The starting design was a 74-residue minibinder with three helices, set against an MmcQ/YjbR family DNA-binding protein from Actinomycetota. All structures and binding outcomes described here were computed, not measured.

Target sequence: MLGLDDLRAYANALPEVEEKTHFRLPSFAVRGEPFAGLERGETTAIVAVDRETAGAAVAEDPATYEEVWRNAGRPIWVGVRVRLASVPAERLRELVEAAWRNKAPNRVVAAYDAER

Starting binder sequence: SEEEEEELDRDLEEFVREQARKAARGSRREAERALSNIAMPSDEPDPEDSELERRRIARLHAILAQAAREVDAR

Predicted starting complex, target first:
Amino acid sequence: MLGLDDLRAYANALPEVEEKTHFRLPSFAVRGEPFAGLERGETTAIVAVDRETAGAAVAEDPATYEEVWRNAGRPIWVGVRVRLASVPAERLRELVEAAWRNKAPNRVVAAYDAER
Amino acid sequence: SEEEEEELDRDLEEFVREQARKAARGSRREAERALSNIAMPSDEPDPEDSELERRRIARLHAILAQAAREVDAR
Repeated sequence: MLGLDDLRAYANALPEVEEKTHFRLPSFAVRGEPFAGLERGETTAIVAVDRETAGAAVAEDPATYEEVWRNAGRPIWVGVRVRLASVPAERLRELVEAAWRNKAPNRVVAAYDAER
Repeated sequence: SEEEEEELDRDLEEFVREQARKAARGSRREAERALSNIAMPSDEPDPEDSELERRRIARLHAILAQAAREVDAR
């Protein structure tokens, strides 16, 4: 079963990532932009992917993935919620990287891709 | 500790206020991104929350709602 250590490992494999604590829960940011974190209870993570990526994940397995919006008088997009007990490890890694790409400055992403 | 939590809350509040300022100044796309950054640490209240946690959640929700109203009024 995946957990915080796996999320942390996947996030920290990416450049310019720092871990922060929000309400006693781990959160990961790139250049100050949060892209992944655990929710209360630590059975789910939120990864800040775009709507297309989230929609594809939900279509693959609606029991594992759920679109996340916050109600603030109108819906505000957040990302995809991921059940850690059922998500395949490689898929979680892919979604964490996708969230990082969505949030990182273009120059940071380009440098990363050039080194691979 | 309660003191460590208060410092972390202050840091998050600074981040959220910075994002609210970015939302107010930015293009529509930049504003929606900043609102999303505020929304990500927000959560629904939980009966197990302490009084302090409930206040934090309510405060973030209020900041997000106000920031969204200001973006939409432009």

The binder's second helix lay across the target's strands, with Met40 resting on target Pro34, Phe35, Ala36, Ile46 and Val78. The first and third helices both met target Phe23, and the third also reached target Ala72 and Arg74. An acidic binder loop formed salt bridges with target Arg40.

## Trial 1: E32S, A39L, L64D

Binder Glu32 had formed a salt bridge with target Arg74, while Ala39 touched target Arg70 and Ile76, and Leu64 touched target Ala72. Set against the starting design, the variant was predicted to bind far more weakly.

No reliable pose emerged, so the cause was uncertain. Added bulk at position 39, a charge replacing Leu64 and the removal of an acid could each have contributed.

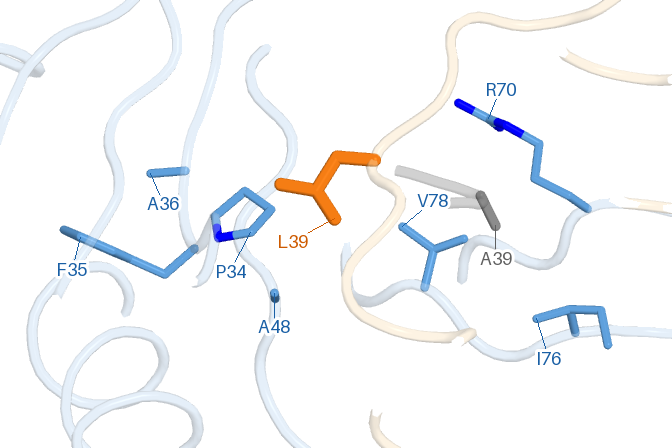
Binder A39L near target Pro34, Arg70 and Ile76, overlaid on the earlier pose, with the old side chain gray, the new one orange and target residues blue. These views use one predicted model apiece and draw its polar contacts as dashes; the discussion ignores those that don't recur across predictions.

## Trial 2: E5Q, L12Q, D46V

Binder Glu5 had paired with target Arg24, Leu12 lay against target His22 and Phe23, and Asp46 grazed target Arg40. The predicted binding verdict was steady, and the starting design remained the current lead.

Gln12 kept both neighbours and hydrogen-bonded to the target's Phe23 backbone, while Val46 leaned on target Arg40. Gln5 lost the salt bridge, but binder Asp9 took it over, perhaps compensating.

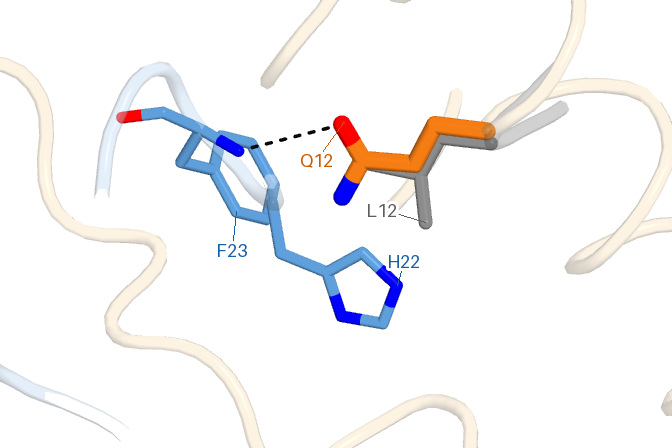
Binder L12Q beside target His22 and Phe23.

## Trial 3: E5Q, D49Q, D72W

Binder Glu5, Asp49 and Asp72 had formed salt bridges with target Arg24, Arg40 and Arg74, respectively. The replacements were expected to leave the binder less able to bind.

Gln5 and Trp72 still touched their arginines, whereas Gln49 had no steady partner, and binder Glu32 also lost its bridge to target Arg74. Removing several acids facing a basic surface probably explained the decline.

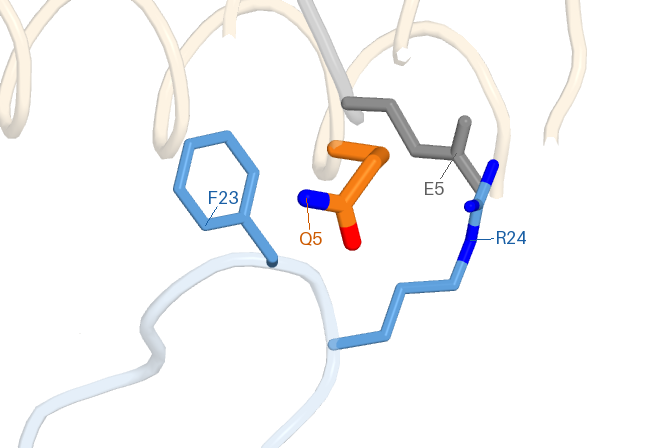
Binder E5Q beside target Phe23 and Arg24.

## Trial 4: S42A, D43E

In the binder's loop, Ser42 had hydrogen-bonded through its backbone to target Arg70, and Asp43 paired with target Arg40 close to target Glu39. Against the current lead, this pair likely won on predicted binding, and both replacements were carried forward.

Ala42 preserved the backbone bond. Glu43 kept the salt bridge, settled against target Arg40 and bonded to its backbone. Glutamate's longer reach may have helped, although neither replacement was tested alone.

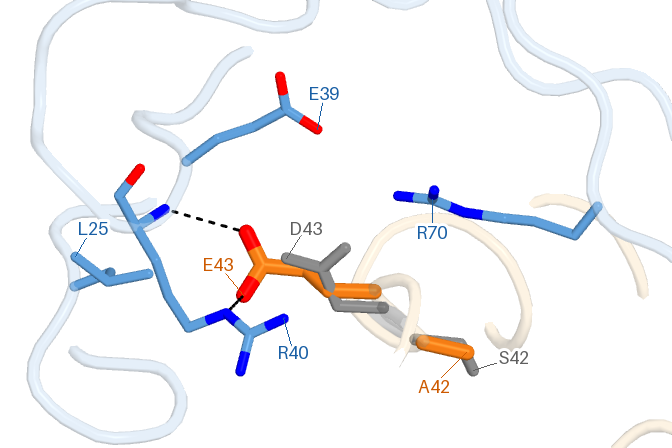
Binder D43E and S42A with target Glu39, Arg40 and Arg70.

## Trial 5: A39L, R56Y

Binder Ala39 had sat against target Arg70 and Ile76, and Arg56 against target Phe23. Compared with the current lead, the variant's computed binding was far inferior.

Tyr56 still met target Phe23. Leu39 reached target Ala72, which binder Leu64 no longer touched, and the first helix lost contacts with target Thr21 and His22. Leucine may have crowded the site and shifted the binder.

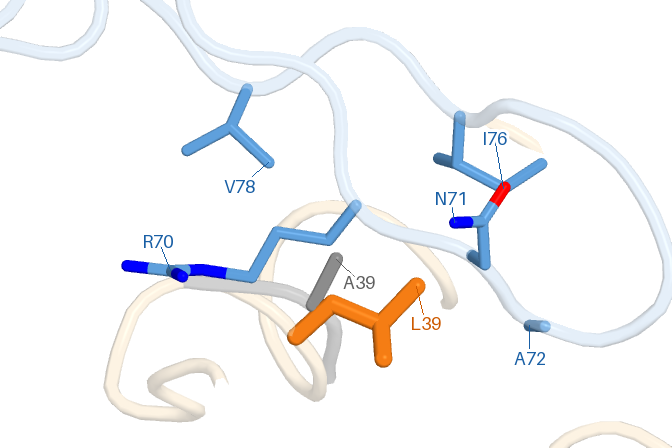
Binder A39L among target Arg70, Ala72 and Ile76.

## Trial 6: D11R, P41H, I57R

Binder Asp11 and Pro41 had no lasting target contacts, and Ile57 only brushed target Arg40. The modelled verdict on binding was essentially no change.

His41 hydrogen-bonded to target His22, Arg11 stayed unengaged, and Arg57 brought positive charge near target Arg40, with which binder Glu43 lost some contacts. Gains and losses may have cancelled.

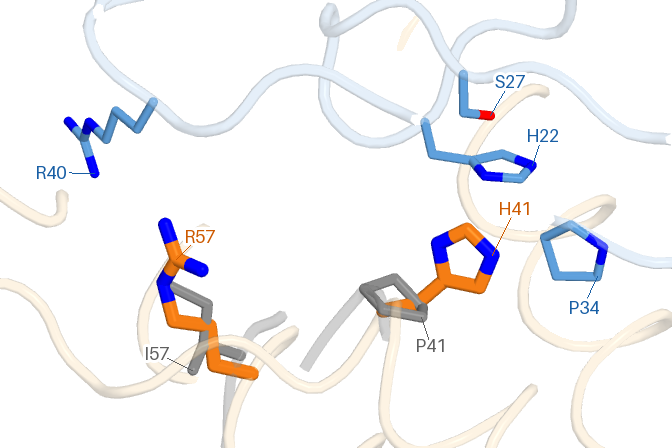
Binder P41H and I57R with target His22, Pro34 and Arg40.

## Trial 7: F15V, L35R, D72P

Binder Phe15 had rested on target Pro34 and Leu35 on target Ile76, while Asp72 paired with target Arg74. The variant was predicted to be far less able to bind.

It could not be placed with confidence. Plausibly, valine covered too little surface, arginine suited a hydrophobic neighbour poorly, or proline removed a salt bridge while disturbing the helix.

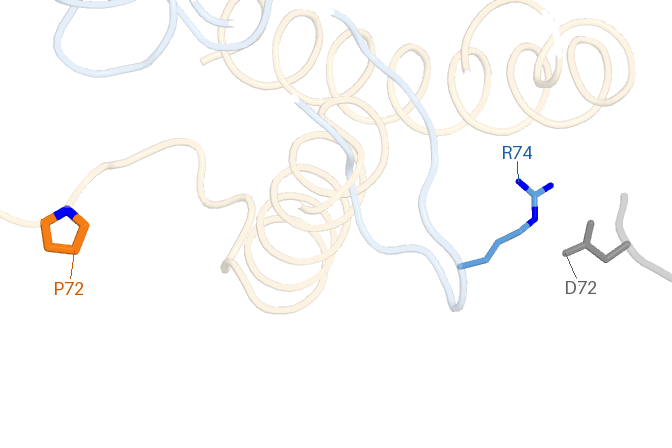
Binder D72P near target Arg74, with the variant overlaid on the earlier pose.

## Trial 8: F15Y, E53I

In the current lead, binder Phe15 touched target Pro34 and Glu53 touched target Phe23. These replacements likely lost on predicted binding, by a wide margin.

Tyr15 only skimmed target Pro34, and Ile53 only skimmed target Arg40. Binder Ser36 and Asn37 lost their hydrogen bonds to target Trp77 and Glu33. The added hydroxyl may have displaced the second helix, though E53I could also have contributed.

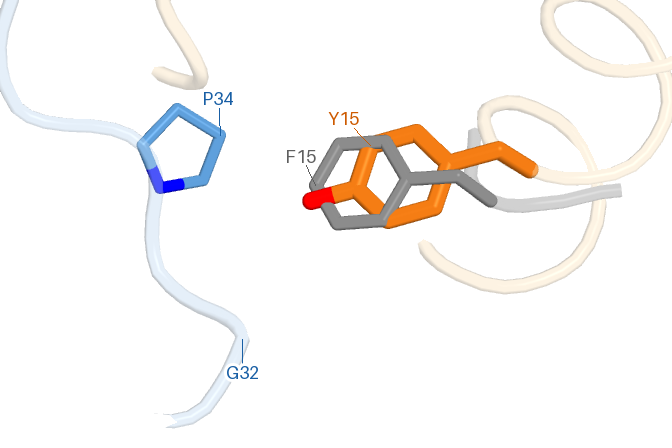
Binder F15Y beside target Gly32 and Pro34.

## Trial 9: L35M, N37V, I57S

Binder Leu35 had touched target Ile76, Asn37 hydrogen-bonded to target Glu33 and Lys103, and Ile57 grazed target Arg40. Set against the current lead, the variant showed far inferior modelled binding.

Met35 kept its contact, and Ser57 had none. Val37 retained asparagine's contact with target Pro34, but its nonpolar side chain could not supply the hydrogen bonds, which seemed the likeliest cause.

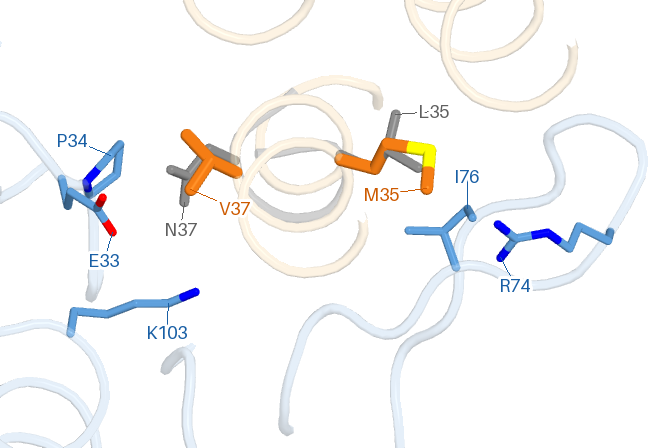
Binder N37V and L35M with target Glu33, Pro34, Ile76 and Lys103.

## Trial 10: V16A, R56G, I57R

Binder Val16 had no steady target partner, Arg56 lay on target Phe23, and Ile57 scarcely reached target Arg40. Predicted binding held steady.

Gly56 nearly let go of target Phe23, but Arg57 now rested on that ring, possibly standing in for the missing side chain despite the like charge of target Arg40 nearby.

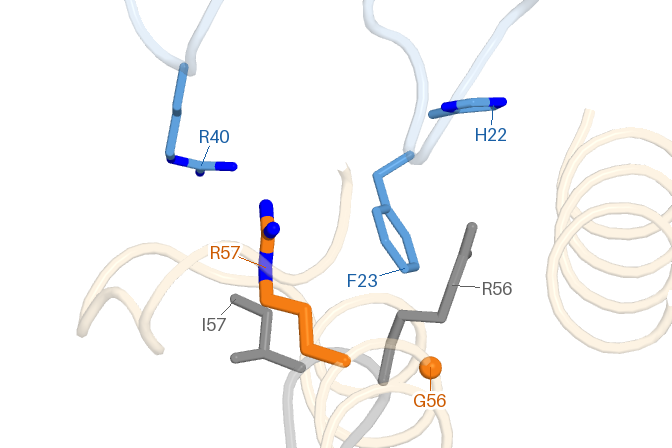
Binder I57R and R56G near target His22, Phe23 and Arg40.

## Trial 11: L8T, L64T

Binder Leu8 had touched target Thr21, and Leu64 target Ala72. The threonines were expected to leave the binder much less able to bind.

Thr8 only brushed target Phe23 and Arg24, while Thr64 still touched target Ala72. The contacts did not explain so large a drop. Threonine's polarity and poorer fit in helices may have mattered.

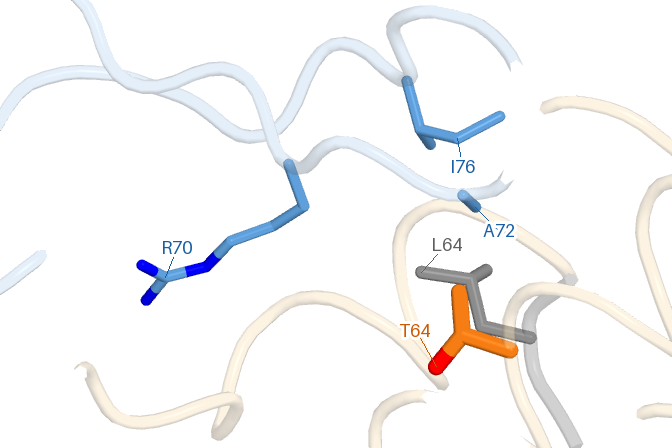
Binder L64T near target Arg70, Ala72 and Ile76.

## Trial 12: L12N, S36G, E53W

Binder Leu12 had contacted target His22, Ser36 bonded to the target's Trp77 backbone, and Glu53 touched target Phe23. Against the current lead, the variant likely tied on computed binding.

Gly36 gave up the hydrogen bond. Asn12 bonded to the target's Phe23 backbone and Trp53 covered target Phe23 and Arg24, which perhaps made up the difference.

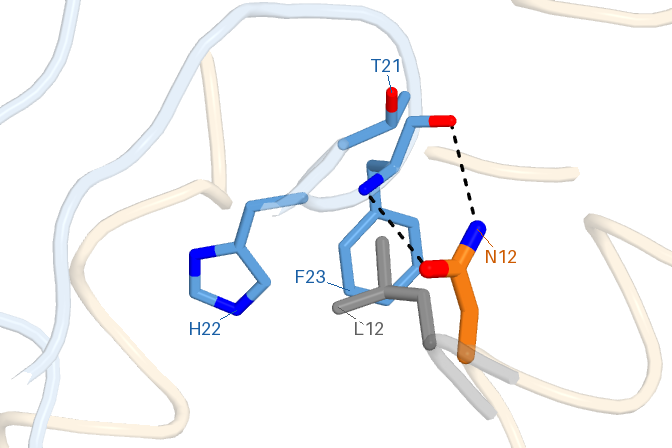
Binder L12N beside target Thr21, His22 and Phe23.

## Trial 13: P41F, E43P, R56Q

Binder Pro41 had lacked a steady contact, Glu43 gripped target Arg40, and Arg56 touched target Phe23. The variant's predicted binding was indistinguishable from that of the current lead.

Phe41 reached target His22, Ser27 and Pro34, and Gln56 stayed on target Phe23. Pro43 touched target Arg40 without the salt bridge or hydrogen bond, a loss the new aromatic contacts may have offset.

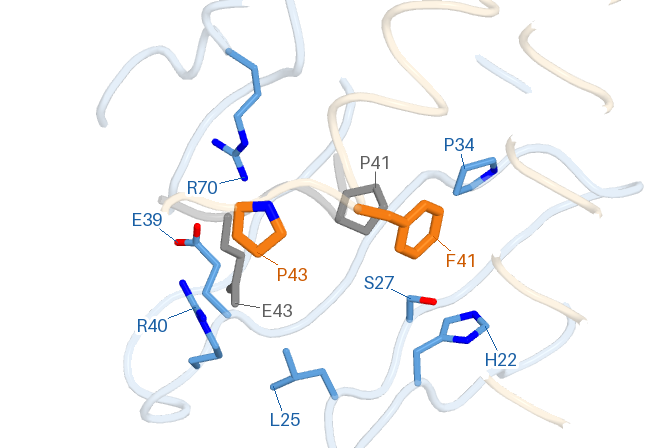
Binder E43P and P41F with target His22, Ser27, Pro34 and Arg40.

## Trial 14: A39G, M40F, P41H

Binder Ala39 had touched target Arg70 and Ile76, Met40 lay on target Pro34, Ala36, Ile46 and Val78, and Pro41 was unengaged. The predicted binding verdict was an improvement, and all three replacements entered the current lead.

Phe40 kept methionine's partners and added target Phe35 and Ala48. Gly39 retained only its backbone bond to target Arg70, and His41 met target His22. The phenyl ring probably filled the hydrophobic patch more fully, perhaps with glycine making room, but the contributions were not separated.

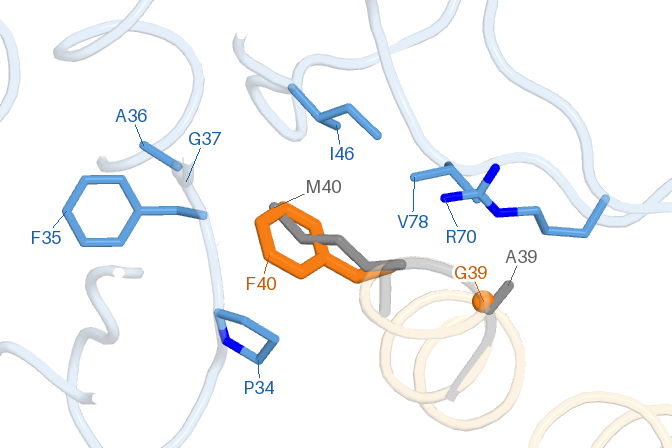
Binder M40F and A39G against target Pro34, Phe35, Ile46, Arg70 and Val78.

## Trial 15: D46E, I57R

Binder Asp46 and Ile57 had both made only glancing contact with target Arg40. The variant was expected to be about as able to bind as the current lead.

Glu46 formed a salt bridge with that arginine, and Arg57 touched both it and target Phe23. Repulsion between the arginines may have offset any gain, or these contacts simply mattered little.

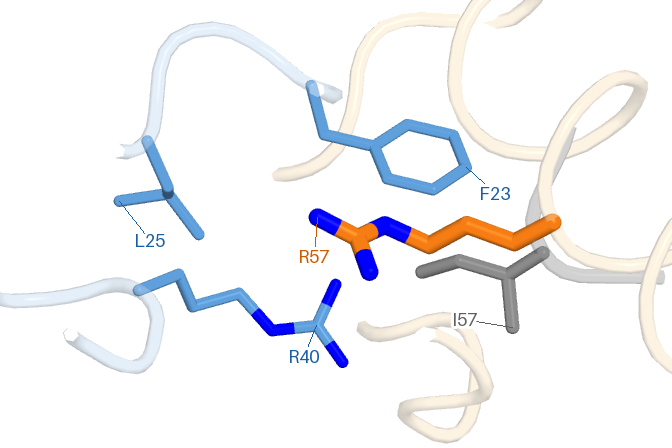
Binder I57R near target Phe23, Leu25 and Arg40.

## Trial 16: L8E, D46E

In the current lead, binder Leu8 had no persistent target contact, and Asp46 grazed target Arg40. On modelled binding, the replacements likely produced a tie.

Glu8 touched target Thr21, and Glu46 again paired with target Arg40. That bridge brought no evident benefit even without binder Arg57, suggesting it added little.

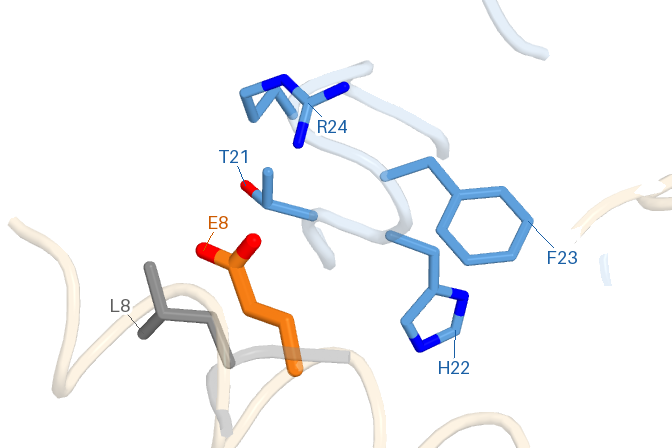
Binder L8E beside target Thr21, Phe23 and Arg24.

## Trial 17: R33Y, G39I

Binder Arg33 had paired with target Glu33 and bonded to the backbones of target Asn102 and Lys103, while Gly39 bonded to target Arg70. Set against the current lead, the variant's predicted binding was far inferior.

Tyr33 merely rested on target Glu33. Ile39 kept the backbone bond and pressed on target Arg70 and Ile76, while binder Phe40 lost target Val78. Lost polar bonds, crowding at position 39, or both were plausible causes.

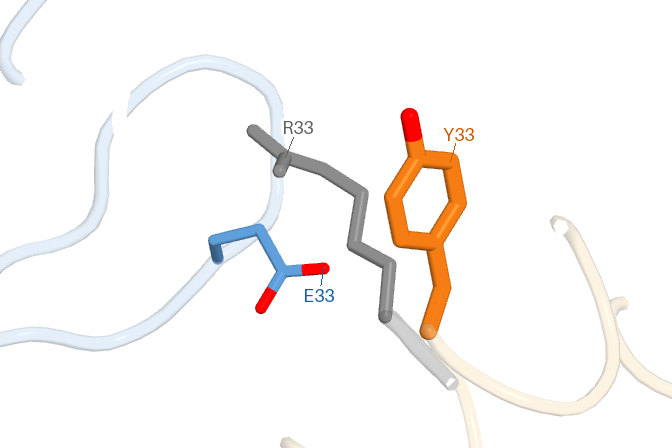
Binder R33Y beside target Glu33, with the old binder overlaid on the new pose.

## The final design and what the target wants

The best design came from trial 14 and carried A39G, M40F, P41H, S42A and D43E. It was predicted to bind better than the start, with a confidently modelled interface.

Final binder sequence: SEEEEEELDRDLEEFVREQARKAARGSRREAERALSNIGFHAEEPDPEDSELERRRIARLHAILAQAAREVDAR

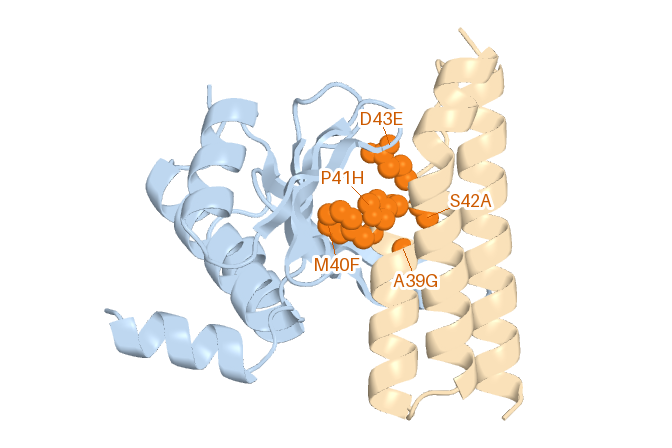
The final complex, with the target pale blue, the binder pale orange and side chains that differ from the start as orange spheres.

The predictions favored a large hydrophobic side chain at binder position 40, with phenylalanine covering the target's strands, beside glycine or alanine at 39. Around that centre, they favored binder Arg33 and Asn37 for polar bonds to target Glu33 and Lys103, and binder Phe15, Leu35 and Leu64 for hydrophobic contact with target Pro34, Ile76 and Ala72. Acids at binder positions 43, 49 and 72 suited target Arg40 and Arg74, although Glu43 was replaceable in one combination. Binder positions 12 and 41 accepted varied side chains.

The predictions disfavored every variant with a bulky residue at 39, a polar one at 64, or a replacement of binder Phe15, Arg33, Leu35, Asn37 or Asp72. Because replacements always came in groups, each of these preferences remained an inference.